The target is a bacterial DUF3841 domain-containing protein.

Target sequence: MDHTDHKVRLYSAQSELVVKILERDGVCFSKKEYVIKKYEESAPIFIAAYDWFVTAAEKYLPKPKGAEYPYWAFLDKHSVDQPADSKSLELWIPLDEVLFFDMYDWNKVLCLQYIGETKADEEQFHQMIRDYGIRKESDIILTNFYPHLKRQVQDSWIRLFRHHENIKQGNTESVGSVQAGLWQLKKEWML

Starting minibinder sequence: RRRAFLRFFKDLLKVFGIDPDDDDDDDDDFRRVFKAAARAYNFDDEDLENMTAKELKELLKNA

The two are predicted to dock like this:
């Protein structure tokens, strides 16, 4: 992990509009409107996950005035392709501006899936819902038929943040791919 | 990174109620979820993008 005591190198794919706002204003905030535009007809699922993240993440990384939705960044530059309509930004960011997690746990939240304490816990959860006759795990969140299971799945998502302090200290051994949430981007972070 | 992306895409299809093994599903909906998954993953794979829905469905059976 490339960092000093106070800062870390991260990579983020951002539109030219975001870069222009950073050059003009020195700071840029993400918005729900940007996420809706990004995902078009698919947006409602992503909005639900982002809304949860915004509420849950504030305990770990206080949200500054003006911030609404997070930006994402990645420790490995190979985790970020550069589509034709975006720029890959290399950022040098104070550690106290960053909330770290495992990208594969975030993928589970996006797919409305249970995050287990261990792989065995996840397997046990999956067997239990099969025994309930639940064919699609996402139906637990998308319907109101299983309110106790819905709470259990949602409570499990707090495990997304279990790696934050270890990653912050440079220990990534238990993490498949390091992703970061940022409440803002600043021009002074751009390399 | 392709294998991890395909697993995420397969899981995201389930959220949108699209079964990759069901040939009766709307190919437009399949392609929309692919686009969303690629955007969420910051993934730009020109070979996958140029595949037909049928070719992608075959690839997902092995993911």
């Amino acid at each position: 992990m490339d960092h000093t005591d106070h800062k870390v190198r991260l990579y983020s794919a951002q539109s030219e509009l975001v870069v222009k706002i950073l050059e003009r204003d020195g700071v840029c905030f993400s918005k729900k409107e940007y996420v809706i535009k990004k995902y078009e007809e698919s947006a409602p699922i992503f909005i639900a996950a982002y809304d949860w993240f915004v509420t849950a993440a504030e305990k770990y990384l206080p949200k500054p005035k003006g911030a609404e939705y997070p930006y994402w960044a990645f420790l490995d530059k190979h985790s970020v392709d550069q589509p034709a309509d975006s720029k890959s930004l290399e950022l040098w960011i104070p550690l106290d501006e960053v909330l770290f997690f495992d990208m594969y746990d975030w993928n589970k939240v996006l797919c409305l899936q249970y995050i287990g304490e261990t792989k065995a816990d996840e397997e046990q959860f999956h067997q239990m819902i099969r025994d309930y006759g639940i064919r699609k795990e996402s139906d637990i969140i998308l319907t109101n038929f299983y309110p106790h299971l819905k709470r259990q799945v949602q409570d499990s998502w707090i495990r997304l943040f279990r790696h934050h302090e270890n990653i912050k200290q440079g220990n990534t051994e238990s993490v498949g791919s390091v992703q970061a949430g940022l409440w803002q981007l600043k021009k002074e972070w751009m390399l | 990174r392709r294998r991890a992306f395909l697993r995420f895409f397969k899981d995201l299809l389930k959220v949108f109620g699209i079964d990759p093994d069901d040939d009766d599903d709307d190919d437009d909906d399949f392609r929309r979820v692919f686009k969303a998954a690629a955007r969420a993953y910051n993934f730009d794979d020109e070979d996958l993008e140029n595949m037909t829905a049928k070719e992608l469905k075959e690839l997902l059976k092995n993911a």

Every structure and binding effect described here is a computational prediction, not a measurement.

## Variant 1: p.Lys14Glu/p.Asp29Lys

With p.Lys14Glu/p.Asp29Lys, the predicted affinity of the binder for the target rises. In the binder's first helix, Lys14 only grazes target Lys136 and Ser138, whereas Glu14 rests against that lysine and hydrogen-bonds to the serine. An acid plausibly suits this positive neighbour, but it cannot take sole credit, since binder position 29 in the second helix also reverses charge, though without a lasting target contact. This variant becomes the current lead.

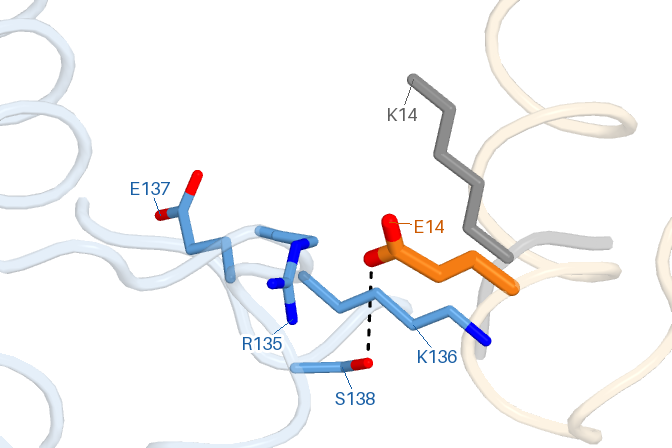
The p.Lys14Glu site, with the old side chain in gray, the new one in orange, and target residues including Lys136 and Ser138 in blue. Each close-up shows one of several predicted models, with close polar atoms joined by dashes; the discussion ignores those that don't recur across predictions.

## Variant 2: p.Leu12Met/p.Glu14Asn

The computed binding outlook for p.Leu12Met/p.Glu14Asn is likely neutral. In the first helix, binder Met12 trades leucine's contact with target Cys111 for Phe46 and Leu110. Binder Asn14 keeps the glutamate's contacts with target Lys136 and Ser138, suggesting that a negative charge is not essential there. Neither mutation is kept.

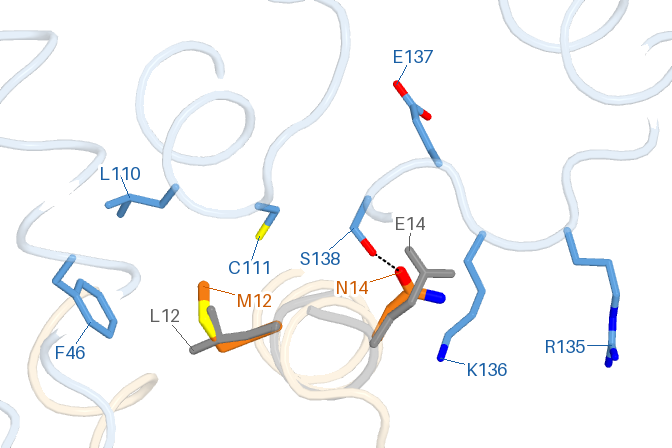
The p.Leu12Met/p.Glu14Asn sites, with target Phe46, Leu110, Cys111, Lys136 and Ser138.

## Variant 3: p.Arg1Met/p.Asp44His

Under p.Arg1Met/p.Asp44His, modelled affinity holds steady. Both positions lie in binder loops. Arg1 only brushes target His78 and Ser79 in the current lead, so perhaps little is lost when Met1 finds no stable partner. Binder His44 touches target Pro83, where the aspartate touches Gln82. The current lead stays.

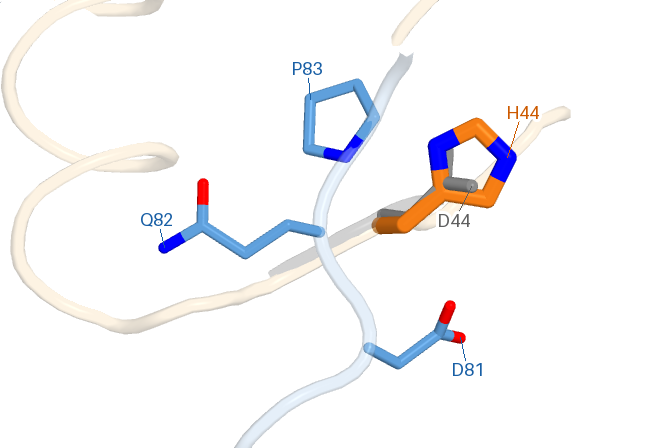
The p.Asp44His site beside target Asp81, Gln82 and Pro83.

## Variant 4: p.Ala4Pro/p.Asn42His

With p.Ala4Pro/p.Asn42His, predicted affinity rises. Binder Pro4, early in the first helix, lies against target Tyr104 just as alanine does. At binder loop position 42, asparagine touches only target Val80, while histidine also reaches Trp72 and Phe74 and makes a backbone-to-backbone hydrogen bond with Asp81. Elsewhere, binder Arg1 regains a salt bridge to target Asp81, binder Asp44 a backbone hydrogen bond to the same residue, and binder Leu12 a contact with target Phe46.

A flat ring meeting aromatic neighbours is a plausible explanation, although the proline may contribute. Both mutations join the current lead.

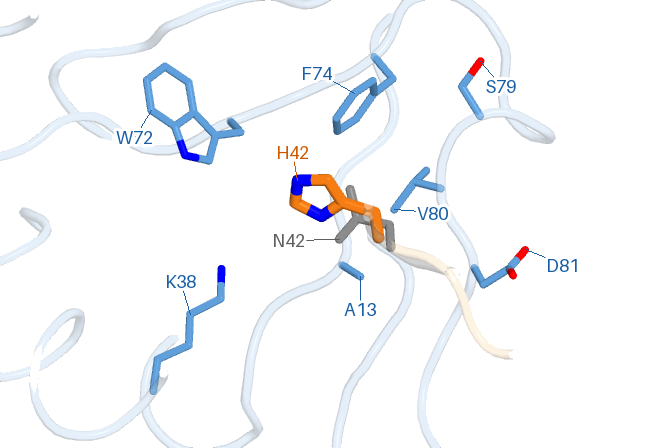
The p.Asn42His site among target Trp72, Phe74, Val80 and Asp81.

## Variant 5: p.Phe8Ile/p.Asp44Lys

For p.Phe8Ile/p.Asp44Lys, the predicted binding outlook is strongly negative. Binder Phe8, in the first helix, covers target Asn107, Leu110 and Cys111, but the smaller isoleucine misses Leu110. Binder Lys44 leaves target Asp81 for the backbone of Gln82, and binder Arg1 loses target Ser79 and Asp81. New contacts between binder Tyr41 and target Tyr104 apparently do not compensate. Either mutation could be responsible, and both are dropped.

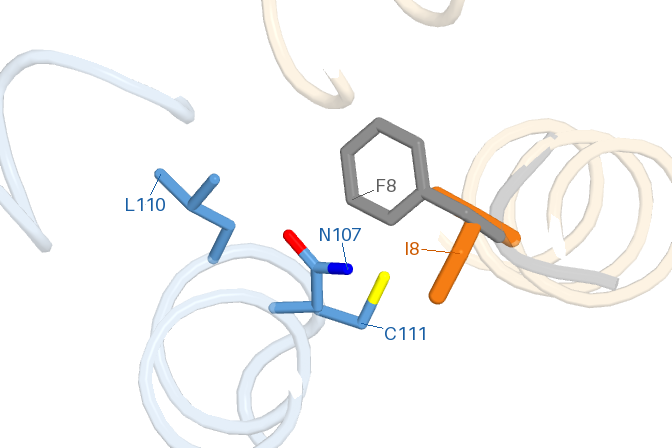
The p.Phe8Ile site facing target Asn107, Leu110 and Cys111.

## Variant 6: p.Asp11Asn/p.Asp44Tyr

Under p.Asp11Asn/p.Asp44Tyr, expected affinity holds steady. In the first helix, binder Asn11 still touches target Cys111 but lacks the aspartate's hydrogen bond to Gln113. Binder Tyr44 keeps the backbone hydrogen bond to target Asp81 and adds contact with Pro83, while binder His42 slips off target Trp72. These gains and losses may cancel, and the current lead is retained.

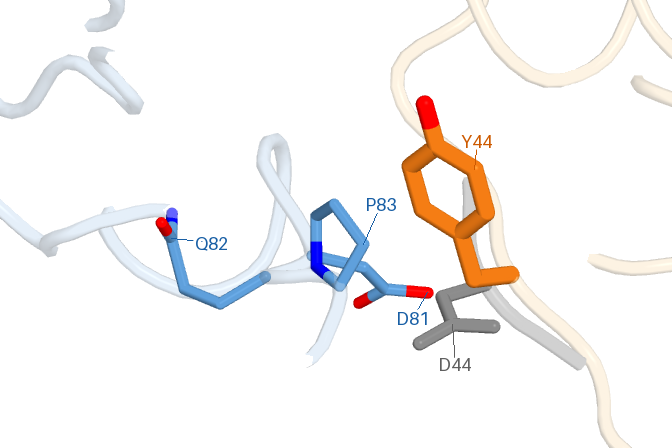
The p.Asp44Tyr site alongside target Asp81, Gln82 and Pro83.

## Variant 7: p.Asp11Asn/p.Arg39Lys

With p.Asp11Asn/p.Arg39Lys, predicted affinity stays about where it was. Binder Asn11 touches target Gln113 without hydrogen-bonding to it. In the second helix, binder Lys39 preserves arginine's positive charge and its hydrogen bond to the backbone of target Lys38, and also meets target Tyr39. Binder Phe16 gains target Phe46, while binder Pro4 and Lys35 lose target Tyr104 and Glu40, respectively. Neither mutation is carried forward.

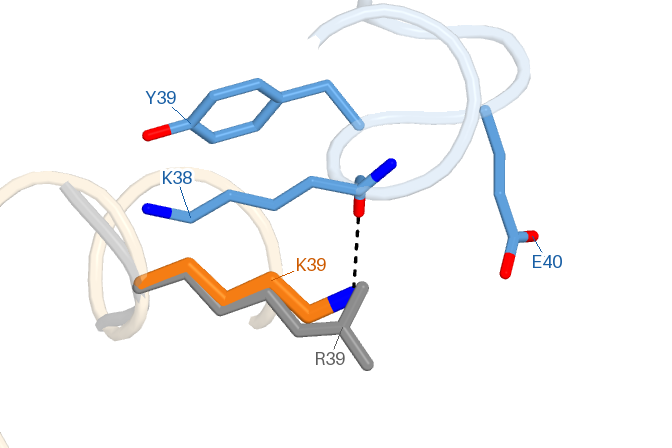
The p.Arg39Lys site near target Lys38, Tyr39 and Glu40.

## Variant 8: p.Asp11Asn/p.Arg31Lys

The modelled binding outlook for p.Asp11Asn/p.Arg31Lys is likely neutral. Binder Asn11 again sits against target Cys111 and Gln113 without the hydrogen bond, and position 31 in the second helix has no persistent partner before or after. Binder Arg32 and Lys35 let go of target Glu41 and Glu40, which suggests that those contacts matter little. The current lead stands.

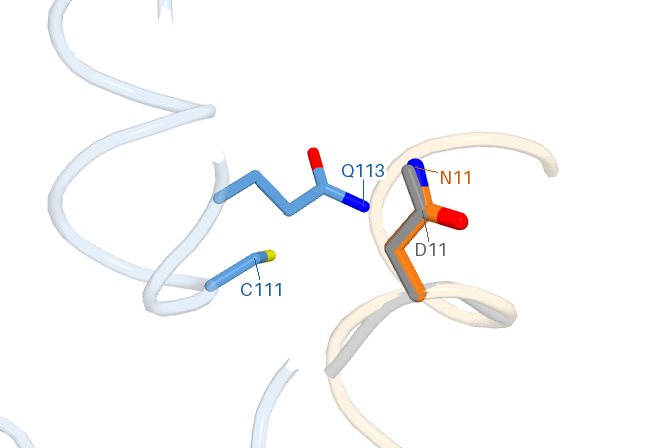
The p.Asp11Asn site with target Cys111 and Gln113.

## Variant 9: p.Phe16Tyr/p.Lys35Thr

Under p.Phe16Tyr/p.Lys35Thr, computed affinity holds steady. Binder Tyr16, in the first helix, keeps an aromatic ring against target Ser42 and Ile45 and adds a hydrogen bond to that serine's backbone. In the second helix, the short, uncharged Thr35 gives up lysine's salt bridge to target Glu40. The effects may be small or may offset each other, and neither mutation is kept.

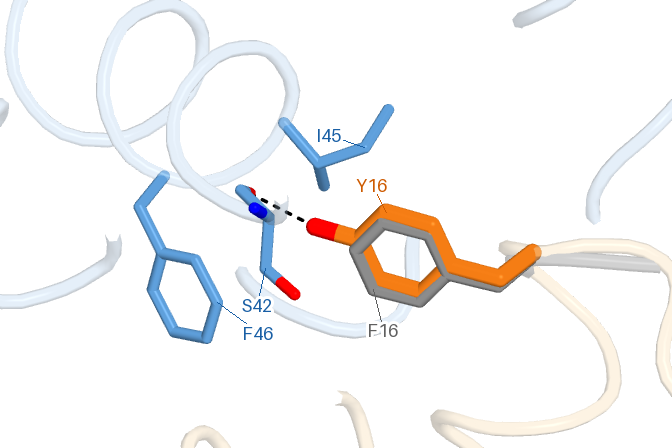
The p.Phe16Tyr site beside target Ser42, Ile45 and Phe46.

## Variant 10: p.Lys35Leu/p.Phe43Tyr

With p.Lys35Leu/p.Phe43Tyr, predicted affinity is essentially unchanged. Binder Leu35 cannot form the salt bridge to target Glu40, which again looks dispensable. Binder loop position 43 only skims target Asp81 with either ring. The current lead remains.

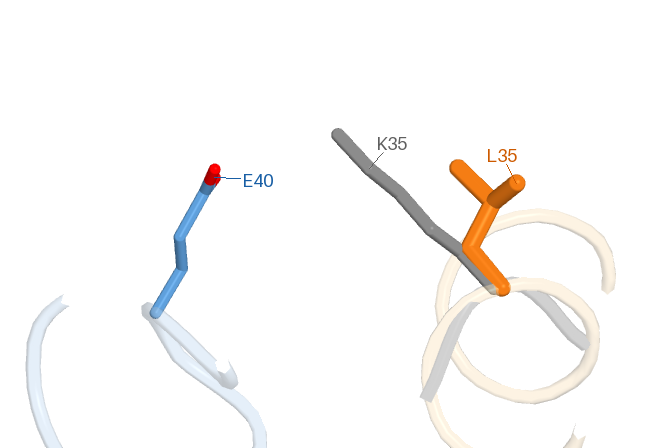
The p.Lys35Leu site and target Glu40.

## Variant 11: p.Phe8Asn/p.Ala40Val

The computed binding outlook for p.Phe8Asn/p.Ala40Val is strongly negative. The binder cannot be placed reliably on the target, so only the old contacts offer clues. Polar Asn8 removes a large hydrophobic ring from target Leu110 and Cys111. In the second helix, valine may crowd the spot where binder Ala40 meets target Tyr39 and Phe46. The two effects cannot be separated, and the variant is discarded.

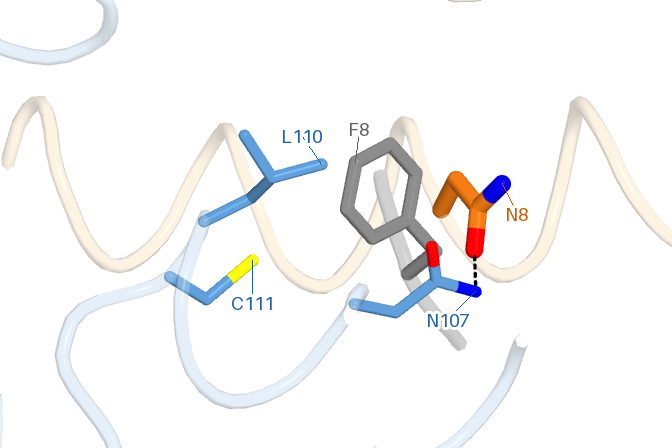
The p.Phe8Asn site with target Asn107, Leu110 and Cys111.

## Variant 12: p.Asp11Gln/p.His42Ile

Under p.Asp11Gln/p.His42Ile, predicted affinity goes down. Binder Gln11 loses the hydrogen bond to target Gln113. Binder Ile42 still touches target Phe74 and Val80 but loses Trp72 and the backbone pairing with Asp81. Binder Arg1 also loses its hydrogen bond to target Ser79, and binder Tyr41 its contact with target Asn107.

Because the Asn11 variants tolerate losing the Gln113 bond, the branched isoleucine is the likelier cause, though it is not tested alone. The current lead stays.

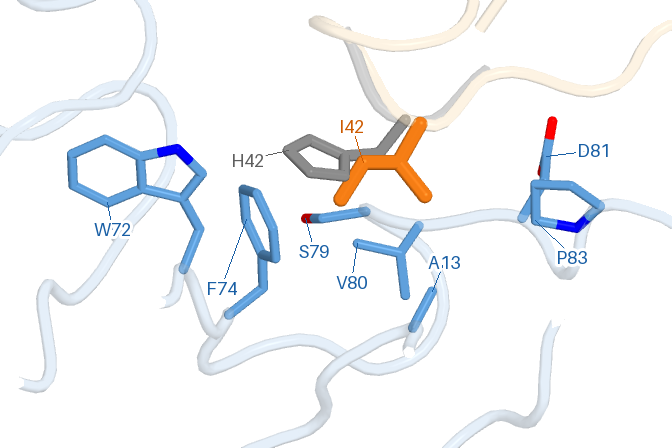
The p.His42Ile site among target Trp72, Phe74, Val80 and Asp81.

## Variant 13: p.Asp11Met/p.Phe43Leu

With p.Asp11Met/p.Phe43Leu, modelled affinity falls sharply. Binder Met11 lies against target Cys111 and Gln113 without a hydrogen bond, and Leu43, like phenylalanine, hardly reaches target Asp81. Binder Arg1 loses its hydrogen bond to target Ser79, and binder His42 loses target Trp72. These modest changes do not explain so large a drop, though Phe43 might support the binder's own fold. Both mutations are dropped.

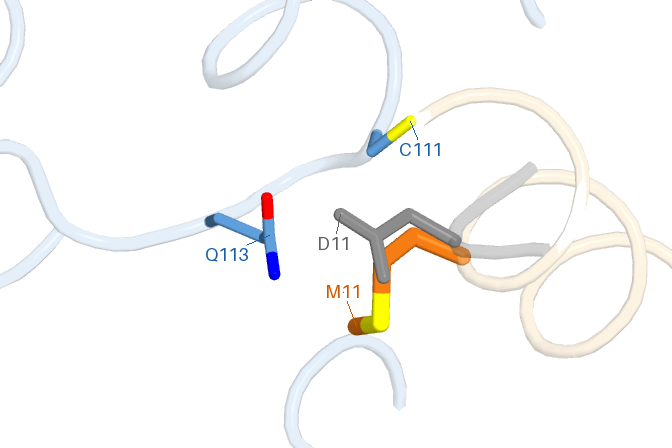
The p.Asp11Met site next to target Cys111 and Gln113.

## Variant 14: p.Phe8Ser/p.Ala36His

For p.Phe8Ser/p.Ala36His, the predicted binding outlook is strongly negative. No trustworthy model of the complex emerges. Binder Ser8 is probably too small and polar to replace phenylalanine against target Leu110 and Cys111, while histidine may not fit where binder Ala36, in the second helix, meets target Phe46. Either could account for the loss, and neither is kept.

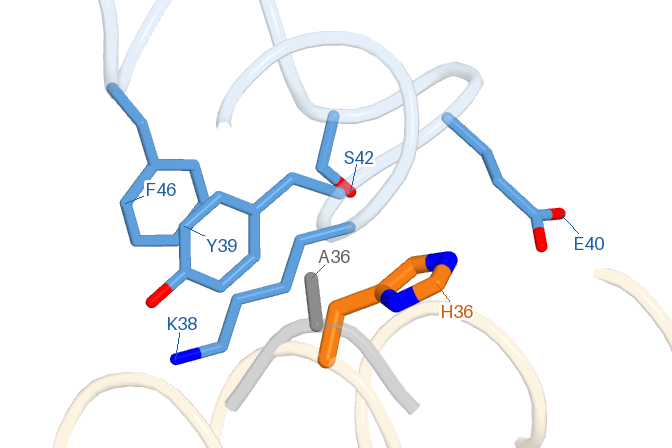
The p.Ala36His site with target Tyr39, Ser42 and Phe46.

## Variant 15: p.Glu14Lys/p.His42Tyr

Under p.Glu14Lys/p.His42Tyr, expected affinity holds steady. Binder position 14 reverts to lysine, with only glancing contact to target Lys136 and Ser138. Binder Tyr42 keeps all of histidine's partners, touches target Ala13 and hydrogen-bonds to target Lys38. This fits a preference for an aromatic ring at position 42, although a gain there could mask a loss at 14. The current lead is unchanged.

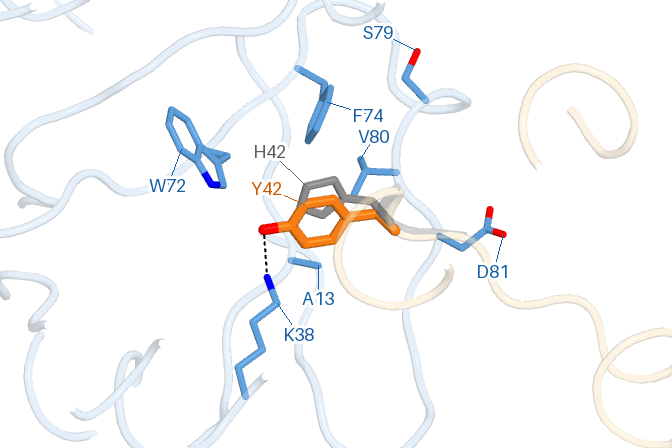
The p.His42Tyr site among target Ala13, Lys38, Trp72, Phe74, Val80 and Asp81.

## Variant 16: p.Arg1Tyr/p.Pro4Phe

With p.Arg1Tyr/p.Pro4Phe, predicted affinity falls steeply. Binder Tyr1 hydrogen-bonds to target Asp76 but gives up arginine's contacts with Ser79 and its salt bridge to Asp81. The bulkier binder Phe4 still meets target Tyr104. Binder His42 also loses target Trp72, Val80 and Asp81, suggesting that changes near the N-terminus disturb the loop contacts too. The variant is set aside.

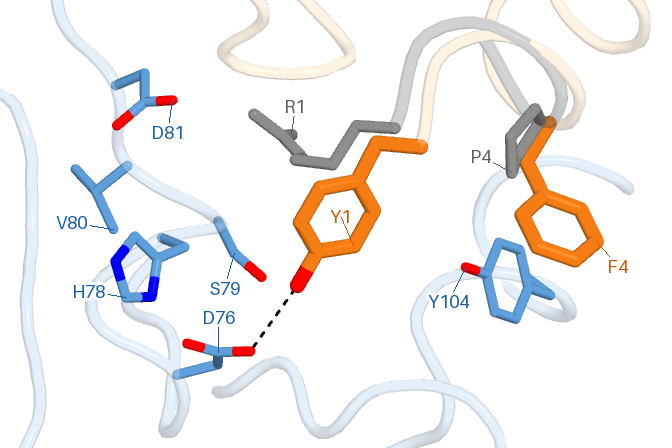
The p.Arg1Tyr/p.Pro4Phe sites, with target Asp76, Ser79, Asp81 and Tyr104.

## Variant 17: p.Phe16Leu/p.Tyr41His

The modelled binding outlook for p.Phe16Leu/p.Tyr41His is strongly negative. Binder Leu16 still touches target Ser42 and Ile45. In the second helix, binder Tyr41 rests on target Met103 and Asn107; histidine keeps Met103, adds Tyr104 and hydrogen-bonds to Asn107. These local contacts do not explain the drop. The smaller side chains may bury less surface, and binder Arg1's detachment from target Ser79 and Asp81 may contribute. The current lead stands.

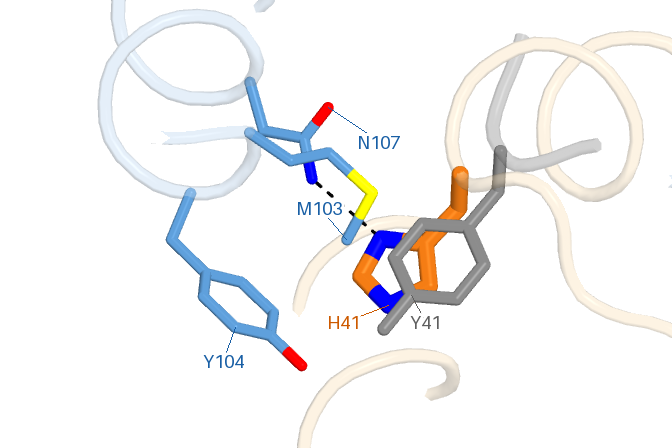
The p.Tyr41His site facing target Met103, Tyr104 and Asn107.

## Variant 18: p.Ala40Glu/p.Tyr41Trp

Under p.Ala40Glu/p.Tyr41Trp, computed affinity holds steady. Binder Glu40 keeps alanine's contacts with target Tyr39 and Phe46, reaches Tyr50 and Leu110, and hydrogen-bonds to target Tyr39, Tyr50, Trp72 and Trp106. Binder Trp41 covers target Met103, Tyr104 and Asn107, hydrogen-bonding to the last. Burying a charge means stripping away its water, a cost that may cancel the benefit of this richer network. Neither mutation is carried forward.

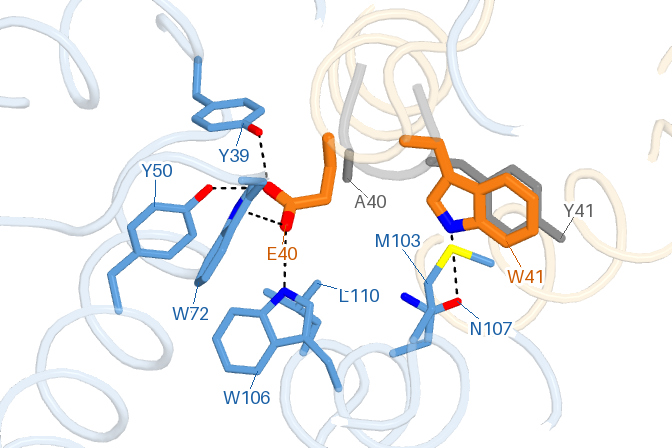
The p.Ala40Glu/p.Tyr41Trp sites, with target Tyr39, Tyr50, Trp72, Met103, Trp106 and Asn107.

## The resulting design

The best design overall is variant 4, which carries p.Ala4Pro/p.Lys14Glu/p.Asp29Lys/p.Asn42His. It is predicted to bind better than the starting design, and its interface is modelled with confidence.

Final sequence: RRRPFLRFFKDLLEVFGIDPDDDDDDDDKFRRVFKAAARAYHFDDEDLENMTAKELKELLKNA

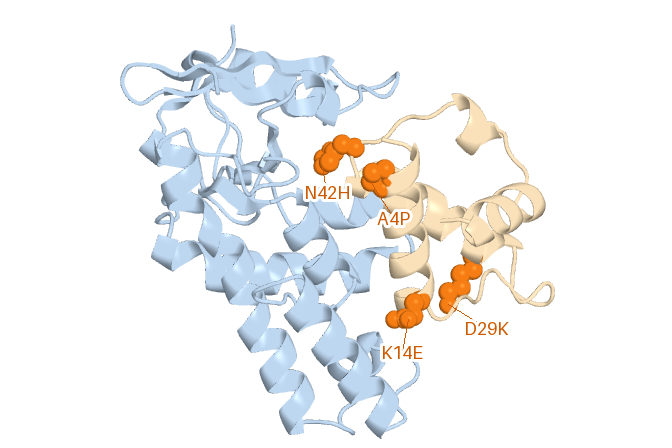
The whole final complex, with the target in pale blue, the binder in pale orange, and side chains that differ from the start as orange spheres.

## What the predictions favor

The predictions favor a hydrophobic face on the binder's first helix, where Phe8, Leu12, Val15 and Phe16 meet target Ile45, Phe46, Leu110, Cys111 and Leu112. On the second helix, binder Ala36 and Ala40 sit against target Phe46, and a large aromatic at 41 covers target Met103 and Asn107. At binder position 42, histidine or tyrosine suits target Trp72, Phe74 and Val80, while binder Arg1 and the backbones of 42 and 44 engage target Asp81. Aspartate or asparagine serves at binder position 11, and glutamate or asparagine at 14, whereas position 35 is permissive.

The predictions disfavor variants that shrink binder Phe8, shrink Phe16 and Tyr41 together, put isoleucine at 42, place aromatics at both 1 and 4, or combine Met11 with Leu43. Valine at 40 and histidine at 36 are suspect, but appear only alongside the loss of Phe8. All these warnings come from paired mutations, so blame on any single residue remains an inference.